User: My target is the YueH-like protein from Bacillaceae: MKVRKANIIHNGEEIRNVYIYENKKEEYILVAVPQLEWSKIIKYEEINDKTREHLQNSIAKRSNENIAISLSSKITQWILEM

The starting minibinder is: SSKSEAERFYRFLLEIIRIIAGGNPELESRLVSALEEAFENGADSVEEVFKYIARALGDDDFDFDFDDDDDD

Computed backbone of the complex, before any changes:
Amino acid sequence: MKVRKANIIHNGEEIRNVYIYENKKEEYILVAVPQLEWSKIIKYEEINDKTREHLQNSIAKRSNENIAISLSSKITQWILEM
Amino acid sequence: SSKSEAERFYRFLLEIIRIIAGGNPELESRLVSALEEAFENGADSVEEVFKYIARALGDDDFDFDFDDDDDD
């Protein structure tokens, strides 16, 4: 499991850490942001050019659009680096 | 209140454990025990708790990469 530094600050709220767990046998990635009480399972087959938009929409339900834009971009980049 | 915050933190970690276990009751029980051991040993951060969870996974290549600097 990897911990990534987001360093996102909006309206006095700071998102520092994103937890990324990859299960290669079951072919999925779990992304968790405890500060937002948010997590998402992303199957390898679901990773495409719309992944960022899907993450942004999901995160926005737990936070705001500014955090969702920044965080979805960072998470998508980190997933591709794996 | 700190009690309410601690309860929400515990519930979030349980949700993560259930996802990782993937419906395997023996693995889920092992991960829940690891979570409880972390709190008994005074873990008070997500990072500390996930160290216990990673050990309990056994076959996961846990890479706790704390890099505050961007790699080139």

How does it sit on the target?

Model: It has no reliably predicted placement. All structures and binding effects here come from computation, not laboratory measurement.

User: Is Asp60Leu+Asp63Leu neutral for binding?

Model: Yes, it is predicted to be neutral. Two acidic binder loop residues become hydrophobic, but placement stays uncertain. The starting design remains the template, the one each variant builds on.

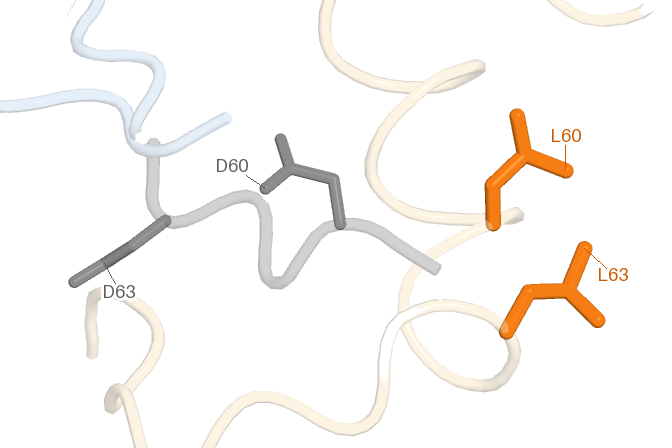
Asp60Leu+Asp63Leu, with the old binder overlaid on the new pose, old side chains gray, new ones orange, and no target residue near enough to appear in blue. Dashes in these pictures mark polar contacts in a single prediction; the discussion ignores those that don't recur across predictions.

User: Is binding preserved, improved or reduced with Ile20Phe+Val46Phe+Asp60Met?

Model: Predicted binding is reduced. With aromatic rings in helices 1 and 3 and methionine in the loop, there is still no dependable pose to explain why.

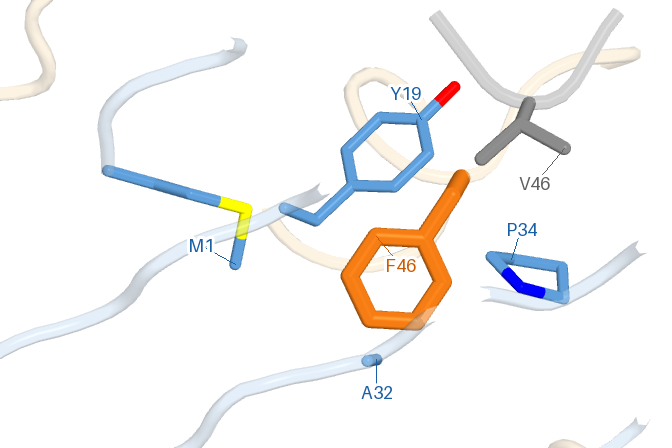
Val46Phe with target Met1, Tyr19, Ala32 and Pro34.

User: Does Phe12Asn+Phe62Ile make the binder less sticky?

Model: Yes, it is predicted to be less sticky. Helix 1 and the loop each lose a ring, but their contacts remain unresolved.

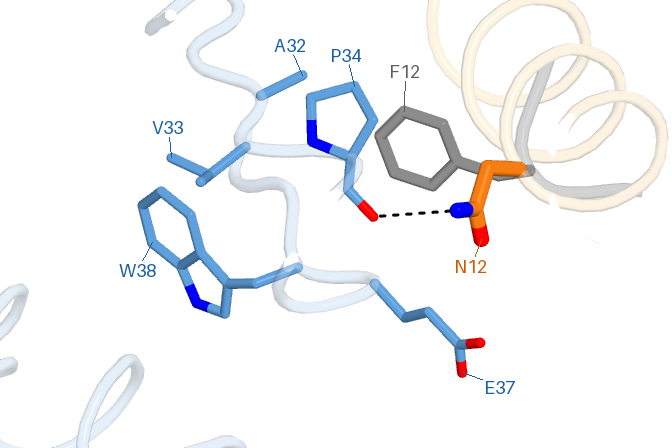
Phe12Asn with target Ala32, Pro34, Glu37 and Trp38.

User: Does Ile20Leu+Glu47Val impair binding?

Model: No, predicted binding improves greatly, and this becomes the template. A defined pose appears: Leu20 in helix 1 rests against target Tyr28 and Leu30, and Val47 in helix 3 against target Tyr19. Reshaping one hydrophobic side chain and removing a charge plausibly suit these largely nonpolar patches, though neither substitution is isolated.

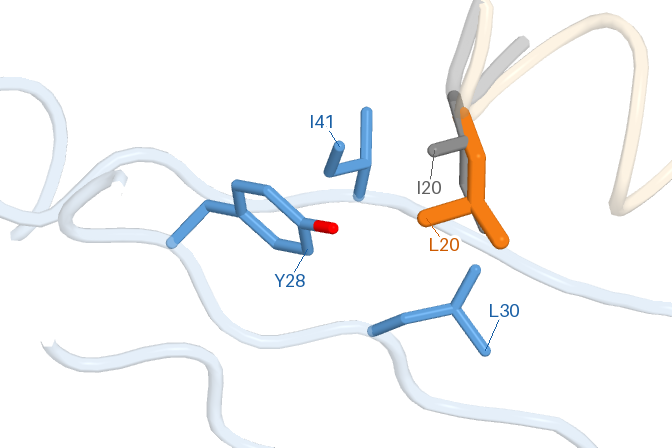
Ile20Leu with target Tyr28, Leu30 and Ile41, the old binder overlaid on the new pose.

User: Is Leu20Val+Asp72Glu a neutral change?

Model: No, it is predicted to be very detrimental, and the defined pose disappears. Binder Asp72 only grazes target Gln77, so the likelier cause is that the shorter valine cannot fill Leu20's place against target Tyr28 and Leu30.

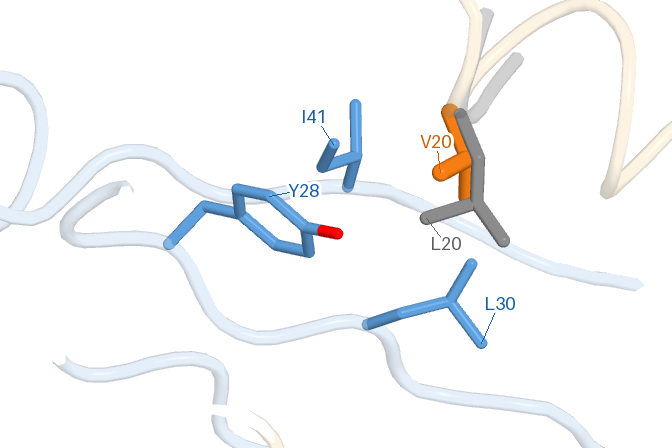
Leu20Val overlaid on the earlier pose, with target Tyr28, Leu30 and Ile41.

User: How does binding fare after Glu15Ser+Ile16Met+Phe62Leu?

Model: Predicted binding is preserved, and the template stays. Ser15 loses the salt bridge to target Arg62, Met16 keeps target Leu30 but not Ser39, and Leu62 keeps target Tyr21 but not Met1. New contacts, including a salt bridge from binder Arg11 to target Glu37, may compensate.

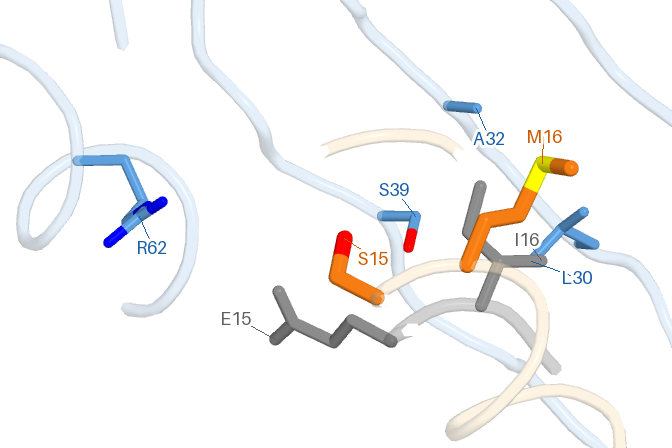
Glu15Ser+Ile16Met with target Leu30, Ser39 and Arg62.

User: Is the binder less sticky with Val46Pro+Asp69Glu+Asp72Gln?

Model: Yes, in the prediction. Pro46 keeps target Tyr19 but loses Met1, and Glu69 drops the salt bridge to target Arg4. Proline, lacking a backbone amide hydrogen, may also disturb helix 3.

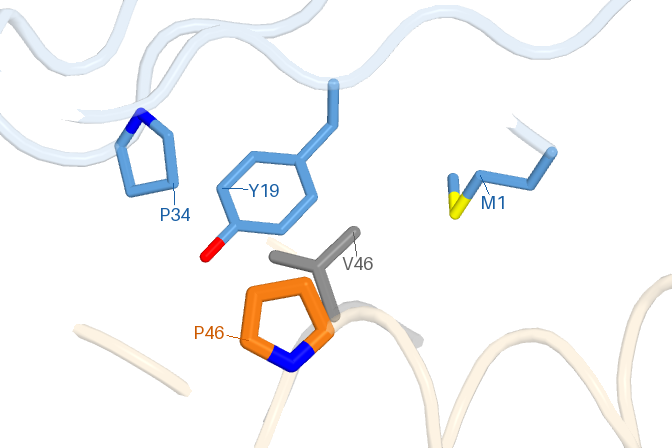
Val46Pro with target Met1, Tyr19 and Pro34.

User: Does Phe12Lys+Asp72Gln impair binding?

Model: Yes, predicted binding is severely impaired. Phe12 nestles among target Ala32, Pro34, Glu37 and Trp38. Lysine instead puts a positive charge near target Arg62, whose salt bridge with binder Glu15 disappears. Lost packing and repulsion probably outweigh the tail substitution.

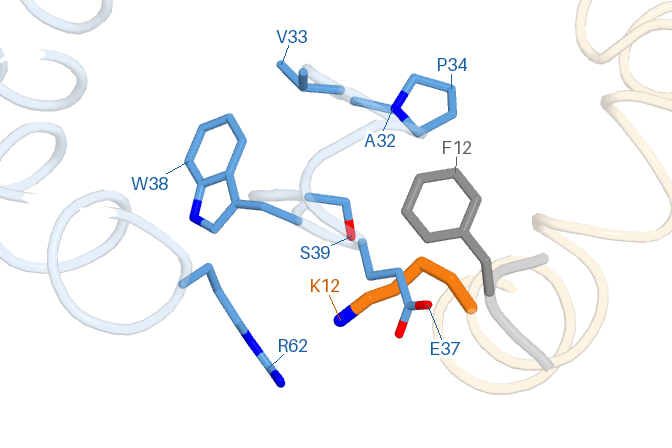
Phe12Lys with target Pro34, Glu37, Trp38 and Arg62.

User: Is Arg8Asn+Val46Ile neutral?

Model: Yes, predicted binding is similar, so the template stays. Binder position 8 still just brushes target Glu37. Ile46 keeps target Met1 and Tyr19 and adds Pro34, suggesting room for a slightly larger aliphatic group.

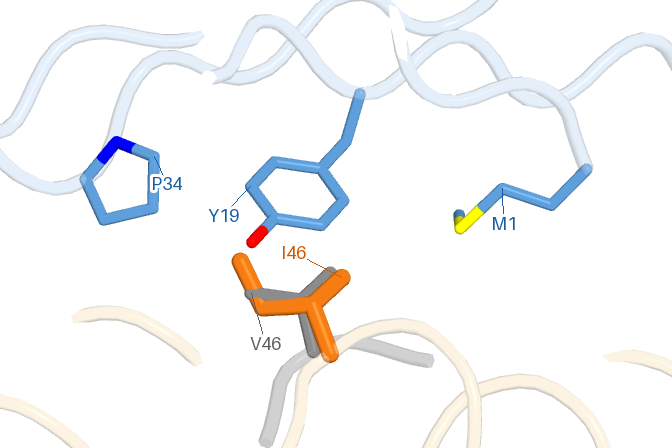
Val46Ile with target Met1, Tyr19 and Pro34.

User: Does Ile16Val+Ile19Leu+Asp71Asn preserve, improve or reduce binding?

Model: It improves predicted binding and becomes the template. In helix 1, Val16 keeps target Leu30 but releases Ser39, while Leu19 extends from target Ile41 alone to Ser39 and Lys40 too. Binder Leu20 loses target Leu30, and Asn71 makes no lasting contact. The helix pair may fit the target's strands better together.

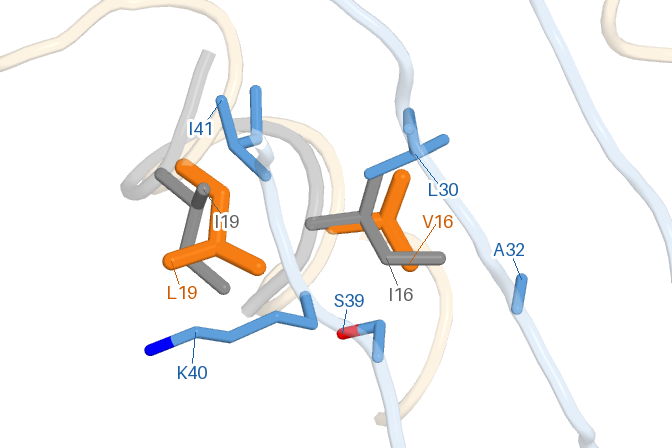
Ile16Val+Ile19Leu with target Leu30, Ser39, Lys40 and Ile41.

User: Does Asn24Asp+Asp72Ser make it less sticky?

Model: No, it is predicted to be about equally sticky and is not kept. Neither loop position engages the target steadily, before or after.

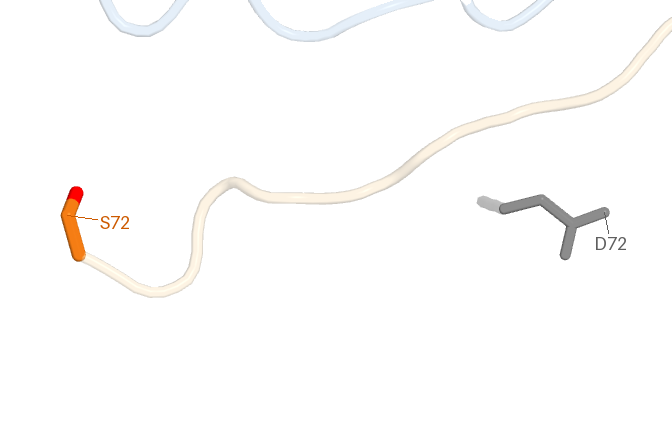
Asp72Ser, the old binder overlaid on the new pose, with no target residue near enough to draw.

User: Does Phe12Tyr+Ala54Val impair binding?

Model: No, predicted binding is left intact. Tyr12 retains most of the ring's packing and hydrogen-bonds to the backbone of target Val33 and Trp38. Val54 in helix 3 leans on target Tyr21, which alanine only grazes. These additions bring no clear gain, so the template stays.

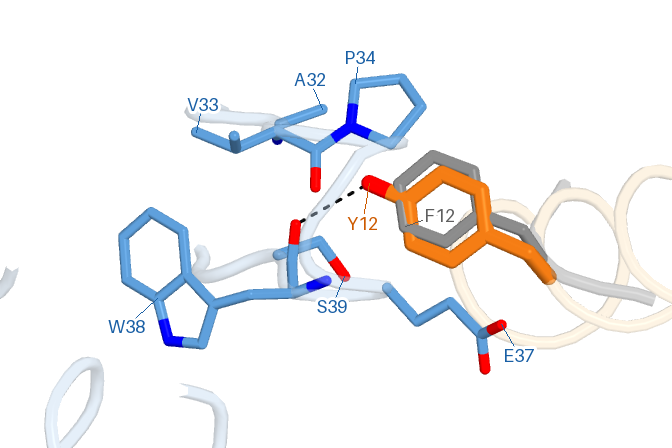
Phe12Tyr with target Val33, Pro34, Glu37 and Trp38.

User: Is Glu15Asn+Val46Asp neutral?

Model: No, it is predicted to be strongly detrimental. Binder position 15 has no steady contact in this template or the variant. Asp46 hydrogen-bonds to target Tyr19 but leaves Met1, and binder Phe50 shifts from target Tyr21 and Leu30 to Tyr19. Placing a charge in this nonpolar patch is probably costly.

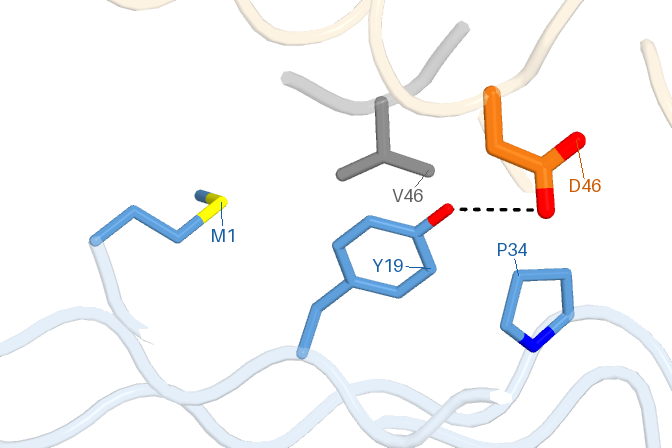
Val46Asp with target Met1, Tyr19 and Pro34.

User: What happens to binding with Leu20Tyr+Asp67Ile+Asp72Glu?

Model: Predicted binding is sharply reduced, and placement becomes uncertain. Tyrosine may be too bulky beside target Tyr28, and isoleucine cannot reproduce Asp67's salt bridge with target Arg4 or its hydrogen bond to the target's Lys5 backbone. Either could be responsible.

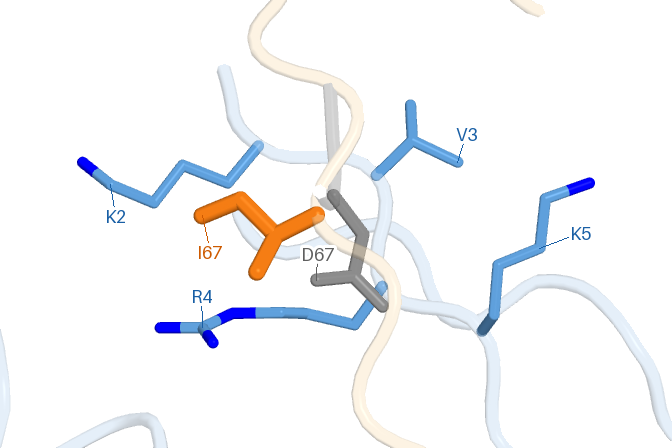
Asp67Ile with target Lys2, Val3, Arg4 and Lys5.

User: Is Val32Arg+Val46Pro+Lys51Arg less sticky?

Model: Yes, it is modelled as less sticky. Binder positions 32 and 51 have no steady target partner either way. Pro46 again loses target Met1, and binder Val47 leaves target Tyr19, consistent with proline unsettling helix 3.

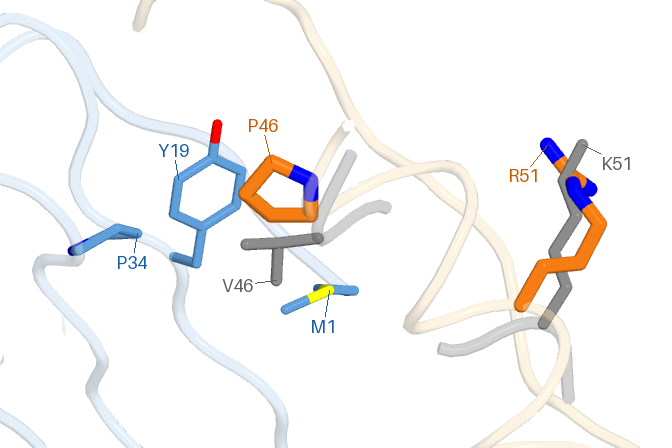
Val46Pro+Lys51Arg with target Met1, Tyr19 and Pro34.

User: Does Glu15Ile+Leu19Phe+Asn71Gly impair binding?

Model: Yes, predicted binding is greatly impaired. Leu19 spans target Ser39, Lys40 and Ile41, whereas phenylalanine meets only Ile41, suggesting the rigid ring fits poorly. Binder positions 15 and 71 lack steady contacts either way, but could still contribute.

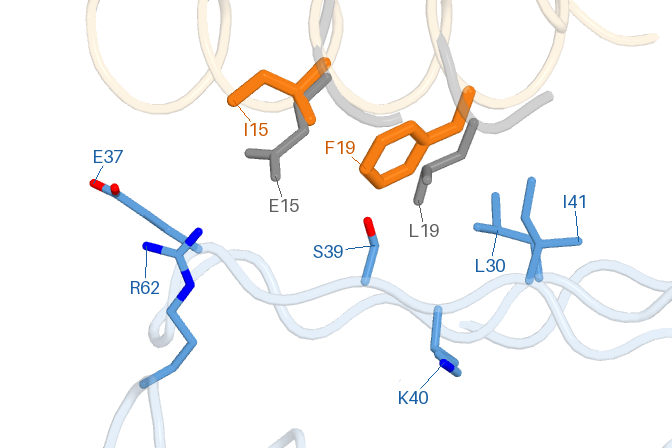
Glu15Ile+Leu19Phe with target Ser39, Lys40, Ile41 and Arg62.

User: Is Arg18Ala+Phe64Val neutral?

Model: No, it is predicted to be beneficial and becomes the template. Position 18 in helix 1 has no steady contact. In the binder's strand, Phe64 presses on target Met1, while valine only skims Met1 and Val3. However, binder Asp65 gains a backbone hydrogen bond to target Arg4, and Leu20 regains target Leu30. The smaller side chain may let the strands pair more closely.

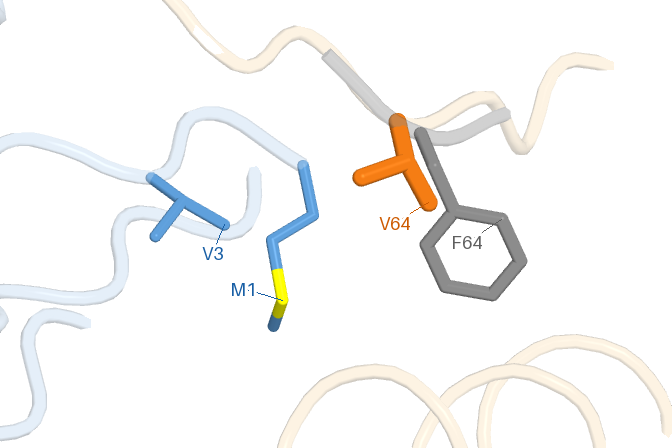
Phe64Val with target Met1 and Val3.

User: Is binding preserved, improved or reduced with Phe12Met+Gly58Ser+Phe62Val?

Model: Predicted binding is much reduced. Met12 keeps the ring's target neighbours, yet helix 1 loses other contacts, including Glu15's salt bridge to target Arg62, present again in this template. Val62 scarcely reaches target Met1 and Tyr21, which Phe62 covers, and Ser58 stays unengaged. Losing either ring may loosen the fit.

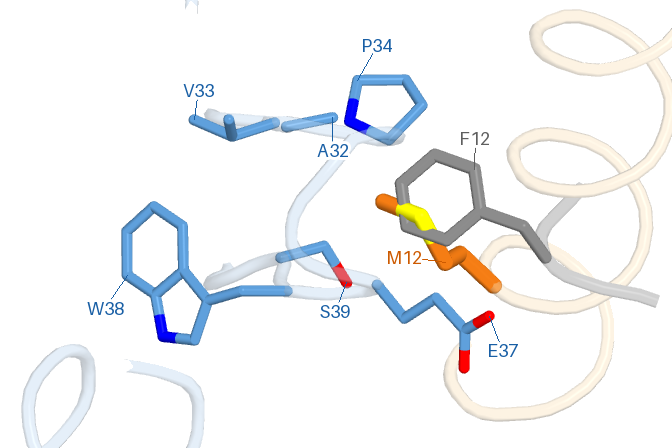
Phe12Met with target Ala32, Pro34, Trp38 and Ser39.

User: Does Val46Glu+Asp69Glu make it less sticky?

Model: Yes, it is predicted to be far less sticky. Like aspartate, Glu46 hydrogen-bonds to target Tyr19 and loses Met1, while binder Phe50 leaves target Tyr21. Binder position 69 has no steady contact, so charge at 46 is again the likely problem.

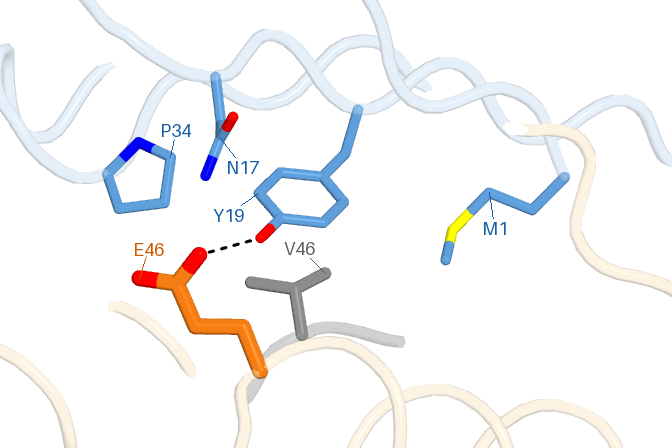
Val46Glu with target Met1, Asn17, Tyr19 and Pro34.

User: Which design is best overall, and what does this target want?

Model: The best carries Ile20Leu+Glu47Val, Ile16Val+Ile19Leu+Asp71Asn and Arg18Ala+Phe64Val, with a confidently modelled interface and far better predicted binding than the start. Its sequence is: SSKSEAERFYRFLLEVIALLAGGNPELESRLVSALEEAFENGADSVVEVFKYIARALGDDDFDVDFDDDDND

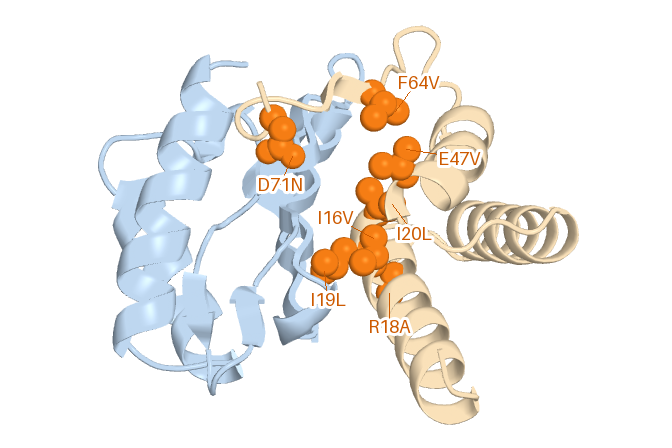
The final complex, target pale blue and binder pale orange, with side chains changed from the start as orange spheres.

In helix 1, the predictions favor phenylalanine or tyrosine at 12 against target Pro34 and Trp38, and aliphatic Val16, Leu19 and Leu20 across target Tyr28, Leu30 and Ser39 to Ile41. Binder Glu15 pairs with target Arg62 but appears replaceable.

In helix 3, they favor valine or isoleucine at 46 and valine at 47 beside target Tyr19, with Phe50 and the loop's Phe62 covering target Met1 and Tyr21. Leucine also seems tolerated at 62. Further along, binder Asp63 and Asp65 pair backbones with the target's first strand, while acidic Asp65 and Asp67 meet its basic Lys2 and Arg4.

The predictions disfavor variants with acids or proline at 46, nonaromatic residues at 12, valine or tyrosine at 20, phenylalanine at 19, valine or isoleucine at 62, or isoleucine at 67. Because the substitutions come in combinations, each preference remains an inference.